Interviewer: The target is a response regulator receiver domain-containing protein from Chitinophaga.

Target sequence: MRNTVHIFLADDDLDDQVLMKEAFSEVSEAVSFEFFENGRVLVDRINAGVLDGYPDLIVLDYNMPLMNGLDALMALQQISDWSDVPKVIWSTSRAEKMVADCMENGAAAYYRKPNDFAEYCRIAADMLSMAVANKVK

Starting binder: MTIEDKRFLVETFAPVKPIMERARRYGEGEGPVYISDFGYISPAALESTQEALEEIERMERELAEQ

Backbone model:
Amino acid sequence: MRNTVHIFLADDDLDDQVLMKEAFSEVSEAVSFEFFENGRVLVDRINAGVLDGYPDLIVLDYNMPLMNGLDALMALQQISDWSDVPKVIWSTSRAEKMVADCMENGAAAYYRKPNDFAEYCRIAADMLSMAVANKVK
Amino acid sequence: MTIEDKRFLVETFAPVKPIMERARRYGEGEGPVYISDFGYISPAALESTQEALEEIERMERELAEQ
């Protein structure tokens, strides 16, 4: 049964991956993740066309090796079927230029990585709302 | 969309409904982005979330009449 909300998360920090997975489990039992170690791996998998369907949300860490979050965002916007999937940026910084660059290139949202788990859960709930909105459509 | 799909969406949405309702109010600001308690949200994403909330509410009413 594939009745789940599917989230792709590209983040090279295993602690972030664990914390996000834990935070989403506090919000909903119906979420599945696919993790990508960087933007290059994610974009290559999408271009290879070997996925069972589209995720409901893509979460991109800003600072990743090989291909950062902004680069991955821009690459995905050029792939016609994938431009409609909501993409959010997740970063330790929210400098105005970083936010502006991401939003100008199609990010649905830009989140600063929080300092405590309660904030992780609130951000996860916000991300889930966007994923559900996409799944309804 | 099947009844089971609608039940799934309503149940999955229930824990985040207050967040989506709160995000609706953030749209009172002007400009290309909105500042929420948690980050920056594009106007398009905010609008899409508001539309989804309305659709989920319709599904809730439909299921309640089963």

Designer: Every structure and outcome here is computed, with predicted scores standing in for measured affinities.

Interviewer: What does E4N+A52V do to the binder?

Designer: It is predicted to bind worse. Originally, Glu4 in the binder's first helix grazes target Asn3, and Ala52 in its second rests on target Ala133. The variant cannot be placed reliably, so contacts offer no explanation.

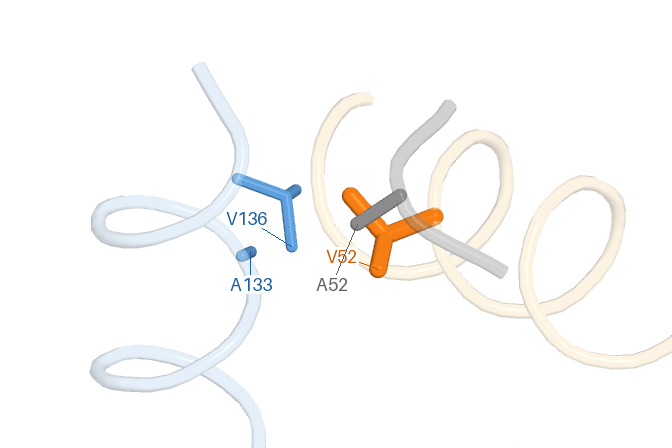
A52V near target Ala133 and Val136, with the old side chain gray, the new one orange and target residues blue. The close-ups each come from a single predicted structure, whose polar contacts are dashed; a bond that most other predictions lack is treated as absent in the text.

Interviewer: And F8Y+A45G?

Designer: That is inferior by the score. Binder Phe8 lies against target Asn3, Thr4, Val5, Ala30 and Lys135, while the more polar tyrosine keeps only Asn3. Glycine loosens the second helix's contact with target Ala108. Either loss could matter.

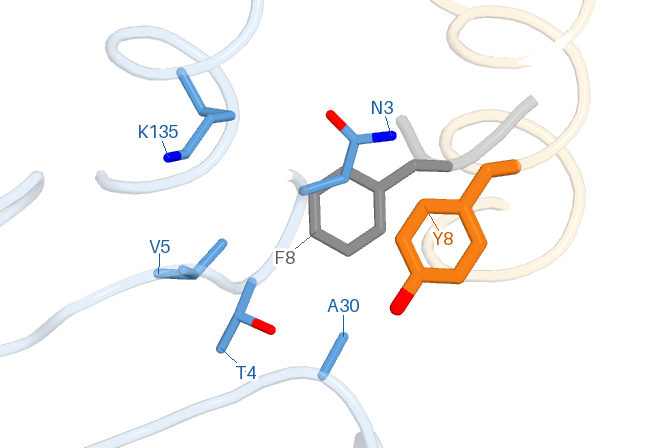
F8Y beside target Asn3, Thr4, Val5, Ala30 and Lys135.

Interviewer: How about P15L+S42K?

Designer: The pair is predicted to be neutral. Binder Leu15 reaches target Ser28. In a binder loop, Lys42 hydrogen-bonds to the target backbone at Met103 and Ala107 and retains serine's backbone pairing with Ala108, which may matter more than the side chain.

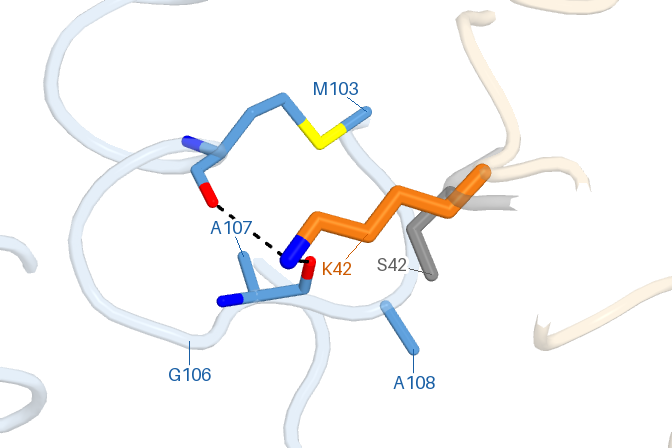
S42K with target Met103, Gly106, Ala107 and Ala108.

Interviewer: What happens with L9K+M20L?

Designer: Predicted binding is worse. Binder Leu9 leans on target Lys135 and Val136, but lysine only brushes Val136, perhaps because charge suits that nonpolar contact poorly. Binder Leu20 still meets target Ser129, though it may share the blame.

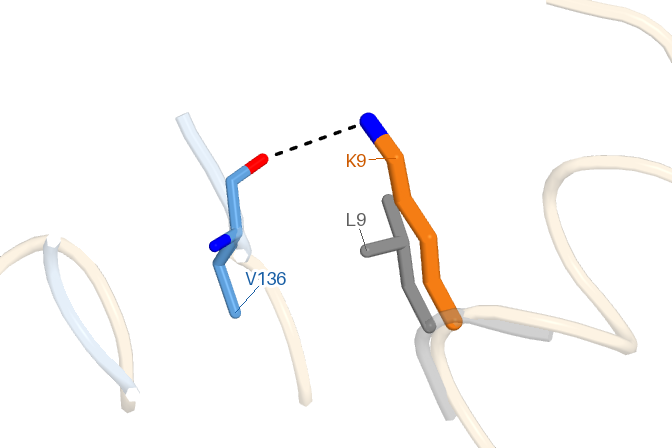
L9K near target Val136, with the old binder overlaid on the new pose.

Interviewer: And L9W+Y40H?

Designer: These are predicted to be deleterious. Binder Trp9 adds target Val132, and His40, on a binder strand, preserves tyrosine's contacts with target Arg94, Val99 and Tyr110. Some packing on target Thr4 and Val136 disappears elsewhere, but the cause is unclear.

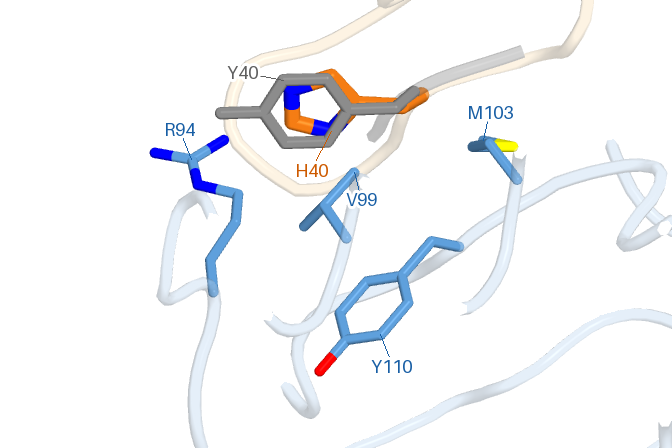
Y40H among target Arg94, Val99, Met103 and Tyr110.

Interviewer: What about E4K+I19L?

Designer: The score is about level, so the starting design remains the incumbent. Binder position 4 only skims target Asn3 with either charge. In the same helix, Leu19 keeps isoleucine's contact with target Asp126 but loses Ala125.

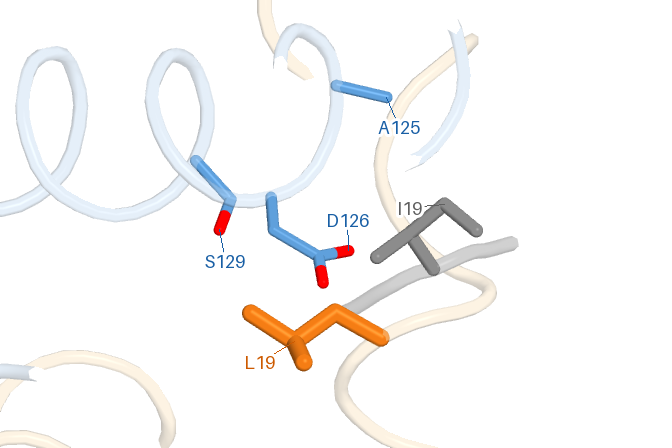
I19L beside target Ala125, Asp126 and Ser129.

Interviewer: How does A23F+D37P fare?

Designer: It is superior by the score and becomes the incumbent. Neither original residue touches the target consistently. Now Phe23, on the binder's first helix, covers target Asp126, Ser129 and Met130, and the backbone of loop residue Pro37 hydrogen-bonds to target Arg94. The ring may fill unused space and proline may stiffen the loop; their contributions aren't separated.

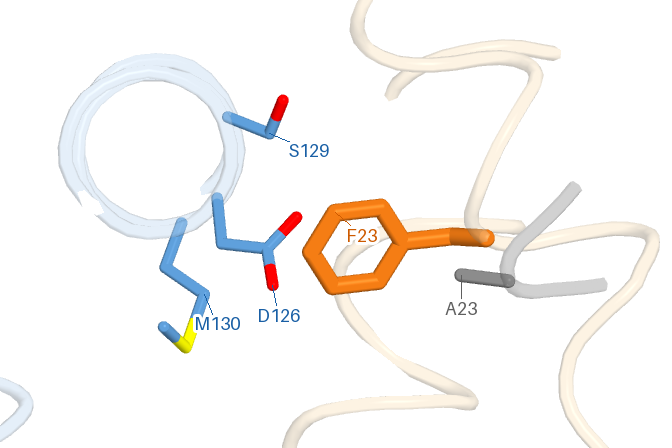
A23F against target Asp126, Ser129 and Met130.

Interviewer: From there, what does M20F+Y40I do?

Designer: It is predicted to bind far worse. Binder Phe20 keeps target Ser129 but loses methionine's contact with Val132. Binder Ile40 retains backbone pairing with target Tyr110 but lacks tyrosine's hydrogen bond to Arg94. A rigid ring replacing flexible methionine, the missing tyrosine, or both could be responsible.

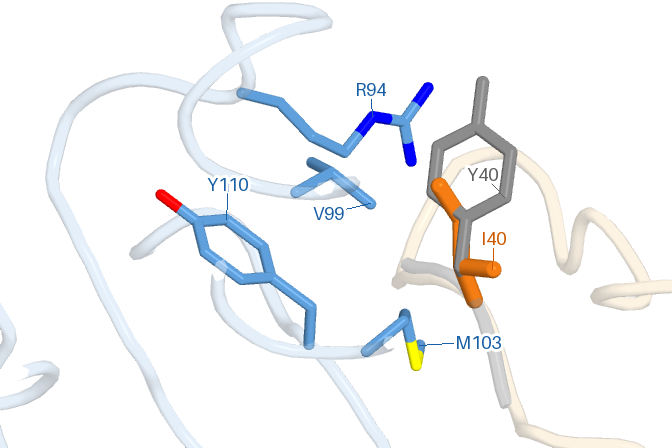
Y40I with target Arg94, Val99, Met103 and Tyr110.

Interviewer: And Y40I+I41Y?

Designer: This variant is inferior by the score. Binder Tyr41 extends beyond target Ala109 to Tyr111 and hydrogen-bonds to Asp126, while Ile40 again forfeits the bond to target Arg94. The strand's added contacts apparently fail to compensate.

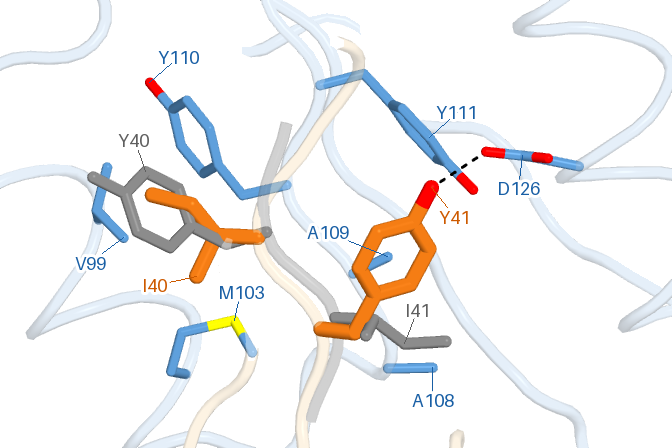
Y40I+I41Y among target Val99, Met103, Ala108, Ala109, Tyr110, Tyr111 and Asp126.

Interviewer: What of R22W+P32V?

Designer: The mutations are predicted to be deleterious. Binder Arg22 forms a salt bridge with target Asp126 and bonds to the backbone of Arg122; binder Pro32, in a loop, sits on target Val99 and Met103. Neither replacement holds a lasting contact, which probably explains the decline.

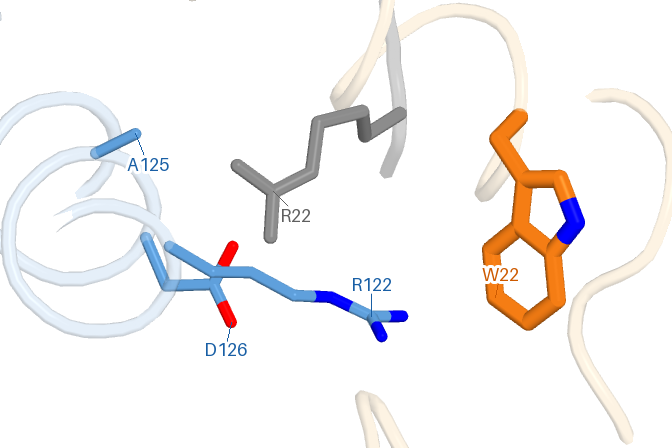
R22W near target Arg122, Ala125 and Asp126.

Interviewer: How about T12W+M20T, both in the first helix?

Designer: It is predicted to bind worse. Binder Trp12 trades target Asn3 for Val5, Ser28, Ala30, Leu128 and Val132, but neighboring binder Phe13 loses target Val5 and Lys135. Binder Thr20 hydrogen-bonds to target Ser129 while giving up Val132. The new contacts may come at the expense of more useful packing.

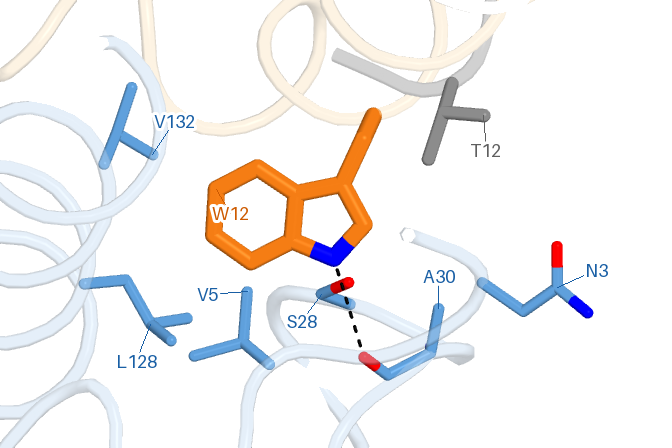
T12W among target Asn3, Val5, Ser28, Ala30, Leu128 and Val132.

Interviewer: And F13Q+R22E?

Designer: That is far inferior by the score. Binder Phe13 nestles among target Asn3, Val5, Val132 and Lys135, whereas polar glutamine scarcely reaches Val132. Reversing the charge at binder position 22 switches its salt bridge from target Asp126 to Arg122. Both changes are plausibly costly.

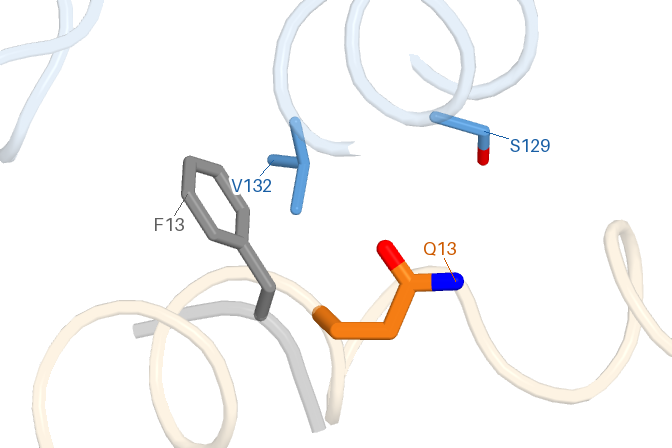
F13Q near target Ser129 and Val132, with the old binder overlaid on the new pose.

Interviewer: What does F8N+F13M give?

Designer: Worse predicted binding. Binder Asn8 loses the ring's contact with target Arg2 and just grazes Asn3, while binder Met13 retains only target Val132. Methionine is hydrophobic too, so ring shape may matter, although neither mutation is isolated.

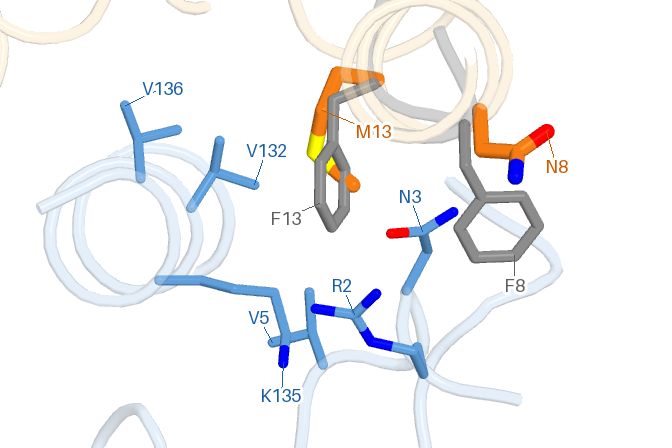
F8N+F13M with target Arg2, Asn3, Val5, Val132, Lys135 and Val136.

Interviewer: And F23L+I41F?

Designer: Together they are predicted to be deleterious. Binder Leu23 hardly reaches target Asp126 and leaves Ser129 and Met130. Binder Phe41 adds target Tyr111, Asp126 and Met130, but a ring approaching from the strand seems no substitute for one on the helix.

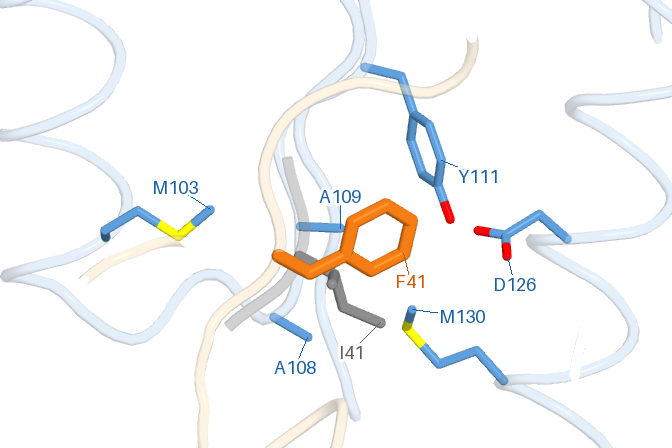
I41F among target Met103, Ala108, Ala109, Tyr111, Asp126 and Met130.

Interviewer: How does R22Q+Y40R compare?

Designer: By the score, it is inferior. Uncharged binder Gln22 loses the salt bridge to target Asp126. Binder Arg40 gains one with target Glu96 but abandons Arg94. I infer that salt bridges at different sites aren't necessarily interchangeable.

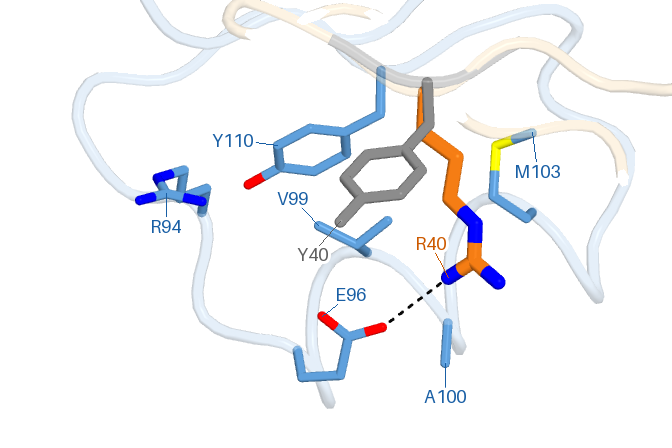
Y40R with target Arg94, Glu96, Val99, Ala100, Met103 and Tyr110.

Interviewer: What about V16L+A52V?

Designer: It is predicted to be neutral, so the incumbent stays. Binder Leu16 meets target Leu128 as valine does, and binder Val52 touches target Val136 as well as Ala133. Valine thus seems tolerable here, though the background and partner mutation differ from E4N+A52V.

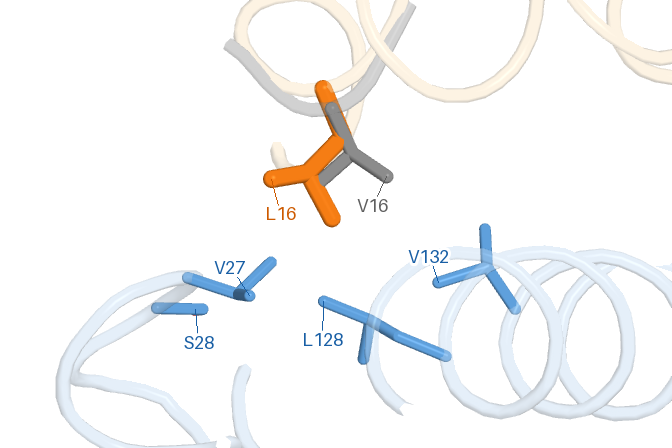
V16L beside target Val27, Ser28, Leu128 and Val132.

Interviewer: And I19L+A52G?

Designer: This is predicted to bind better, and both mutations carry forward. Binder Leu19 leaves target Val27 but keeps Ala125, and the backbones of binder Leu19 and Met20 now hydrogen-bond to target Ser129. Binder Gly52 exchanges packing on target Ala133 for glancing contacts with Ala133, Val136 and Lys137. Removing its methyl may let the helices settle differently, but neither mutation earns sole credit.

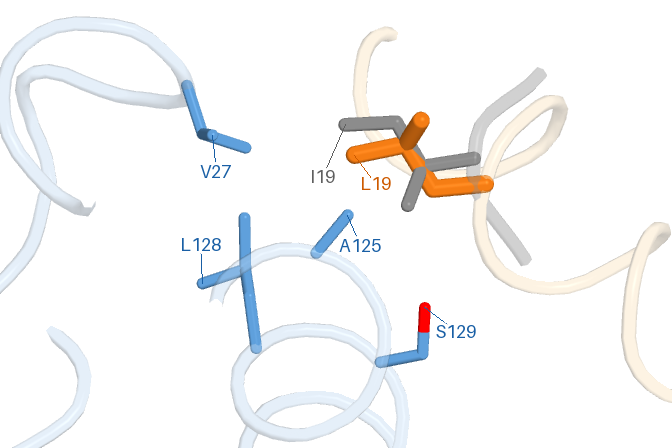
I19L with target Val27, Ala125, Leu128 and Ser129.

Interviewer: What comes of V16A+T49I?

Designer: Predicted binding is essentially unchanged, and the incumbent stands. The smaller binder Ala16 loses target Leu128 but keeps Val132. On the binder's second helix, Ile49 adds target Met130 to Ser129, so gain and loss may cancel.

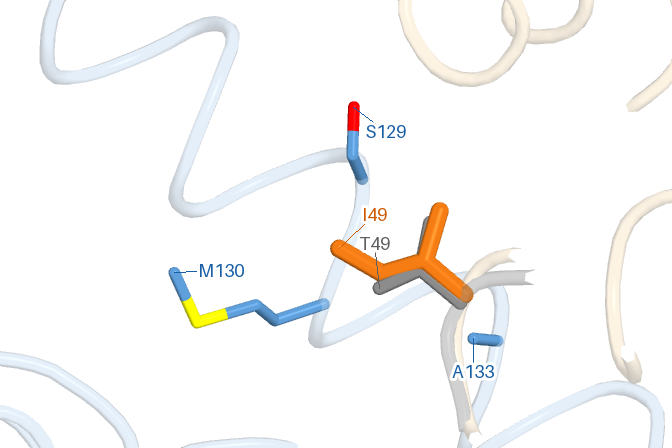
T49I beside target Ser129, Met130 and Ala133.

Interviewer: And R22Y+F23R?

Designer: The pair is predicted to be strongly deleterious. Binder Tyr22 finds no stable partner. Binder Arg23 takes over the salt bridge to target Asp126 and hydrogen-bonds to Ser129, but phenylalanine's packing is gone. Charge pairing alone appears insufficient on this patch.

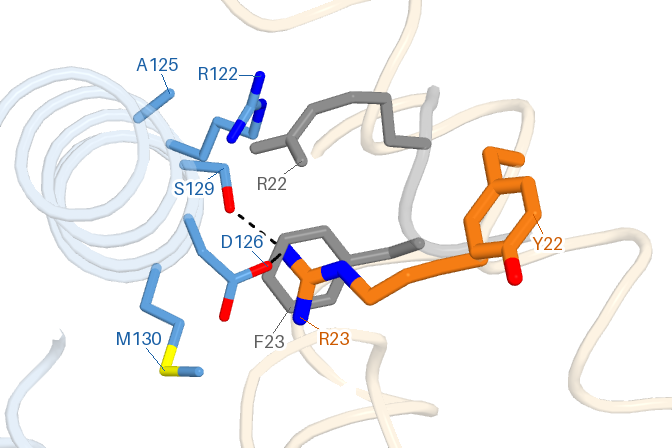
R22Y+F23R near target Arg122, Ala125, Asp126, Ser129 and Met130.

Interviewer: Which design is best overall?

Designer: The one carrying I19L+A23F+D37P+A52G. It is far superior to the start by the score, and its interface is confidently predicted.

Final binder: MTIEDKRFLVETFAPVKPLMERFRRYGEGEGPVYISPFGYISPAALESTQEGLEEIERMERELAEQ

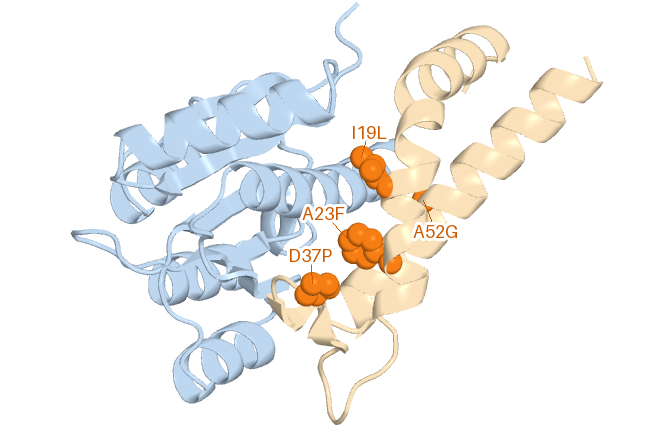
The final complex, with the target pale blue, the binder pale orange and the side chains changed from the start as orange spheres.

Interviewer: What does this target want from a binder?

Designer: The predictions favor a largely hydrophobic first helix along the target's Ala125 to Val136 stretch. That means binder Phe13 against target Val5 and Val132, flexible Met20 against target Ser129 and Val132, and Phe23 over target Asp126, Ser129 and Met130. Binder Phe8 covers target Asn3, while positive Arg22 and hydrogen-bonding Tyr26 engage target Asp126.

They also favor backbone pairing from binder Tyr40 and Ser42 to target Tyr110 and Ala108, with the tyrosine ring on target Arg94 and Val99. In the binder, Pro37 is favored alongside Phe23, and Leu19 alongside Gly52, while positions 15, 16, 42 and 49 appear tolerant.

Because the mutations come in pairs, individual preferences remain inferences. Still, the predictions argue against replacing binder Phe8, Phe13, Met20, Arg22, Phe23 or Tyr40, and against adding bulky rings at 9, 12 or 41 merely to gain contacts.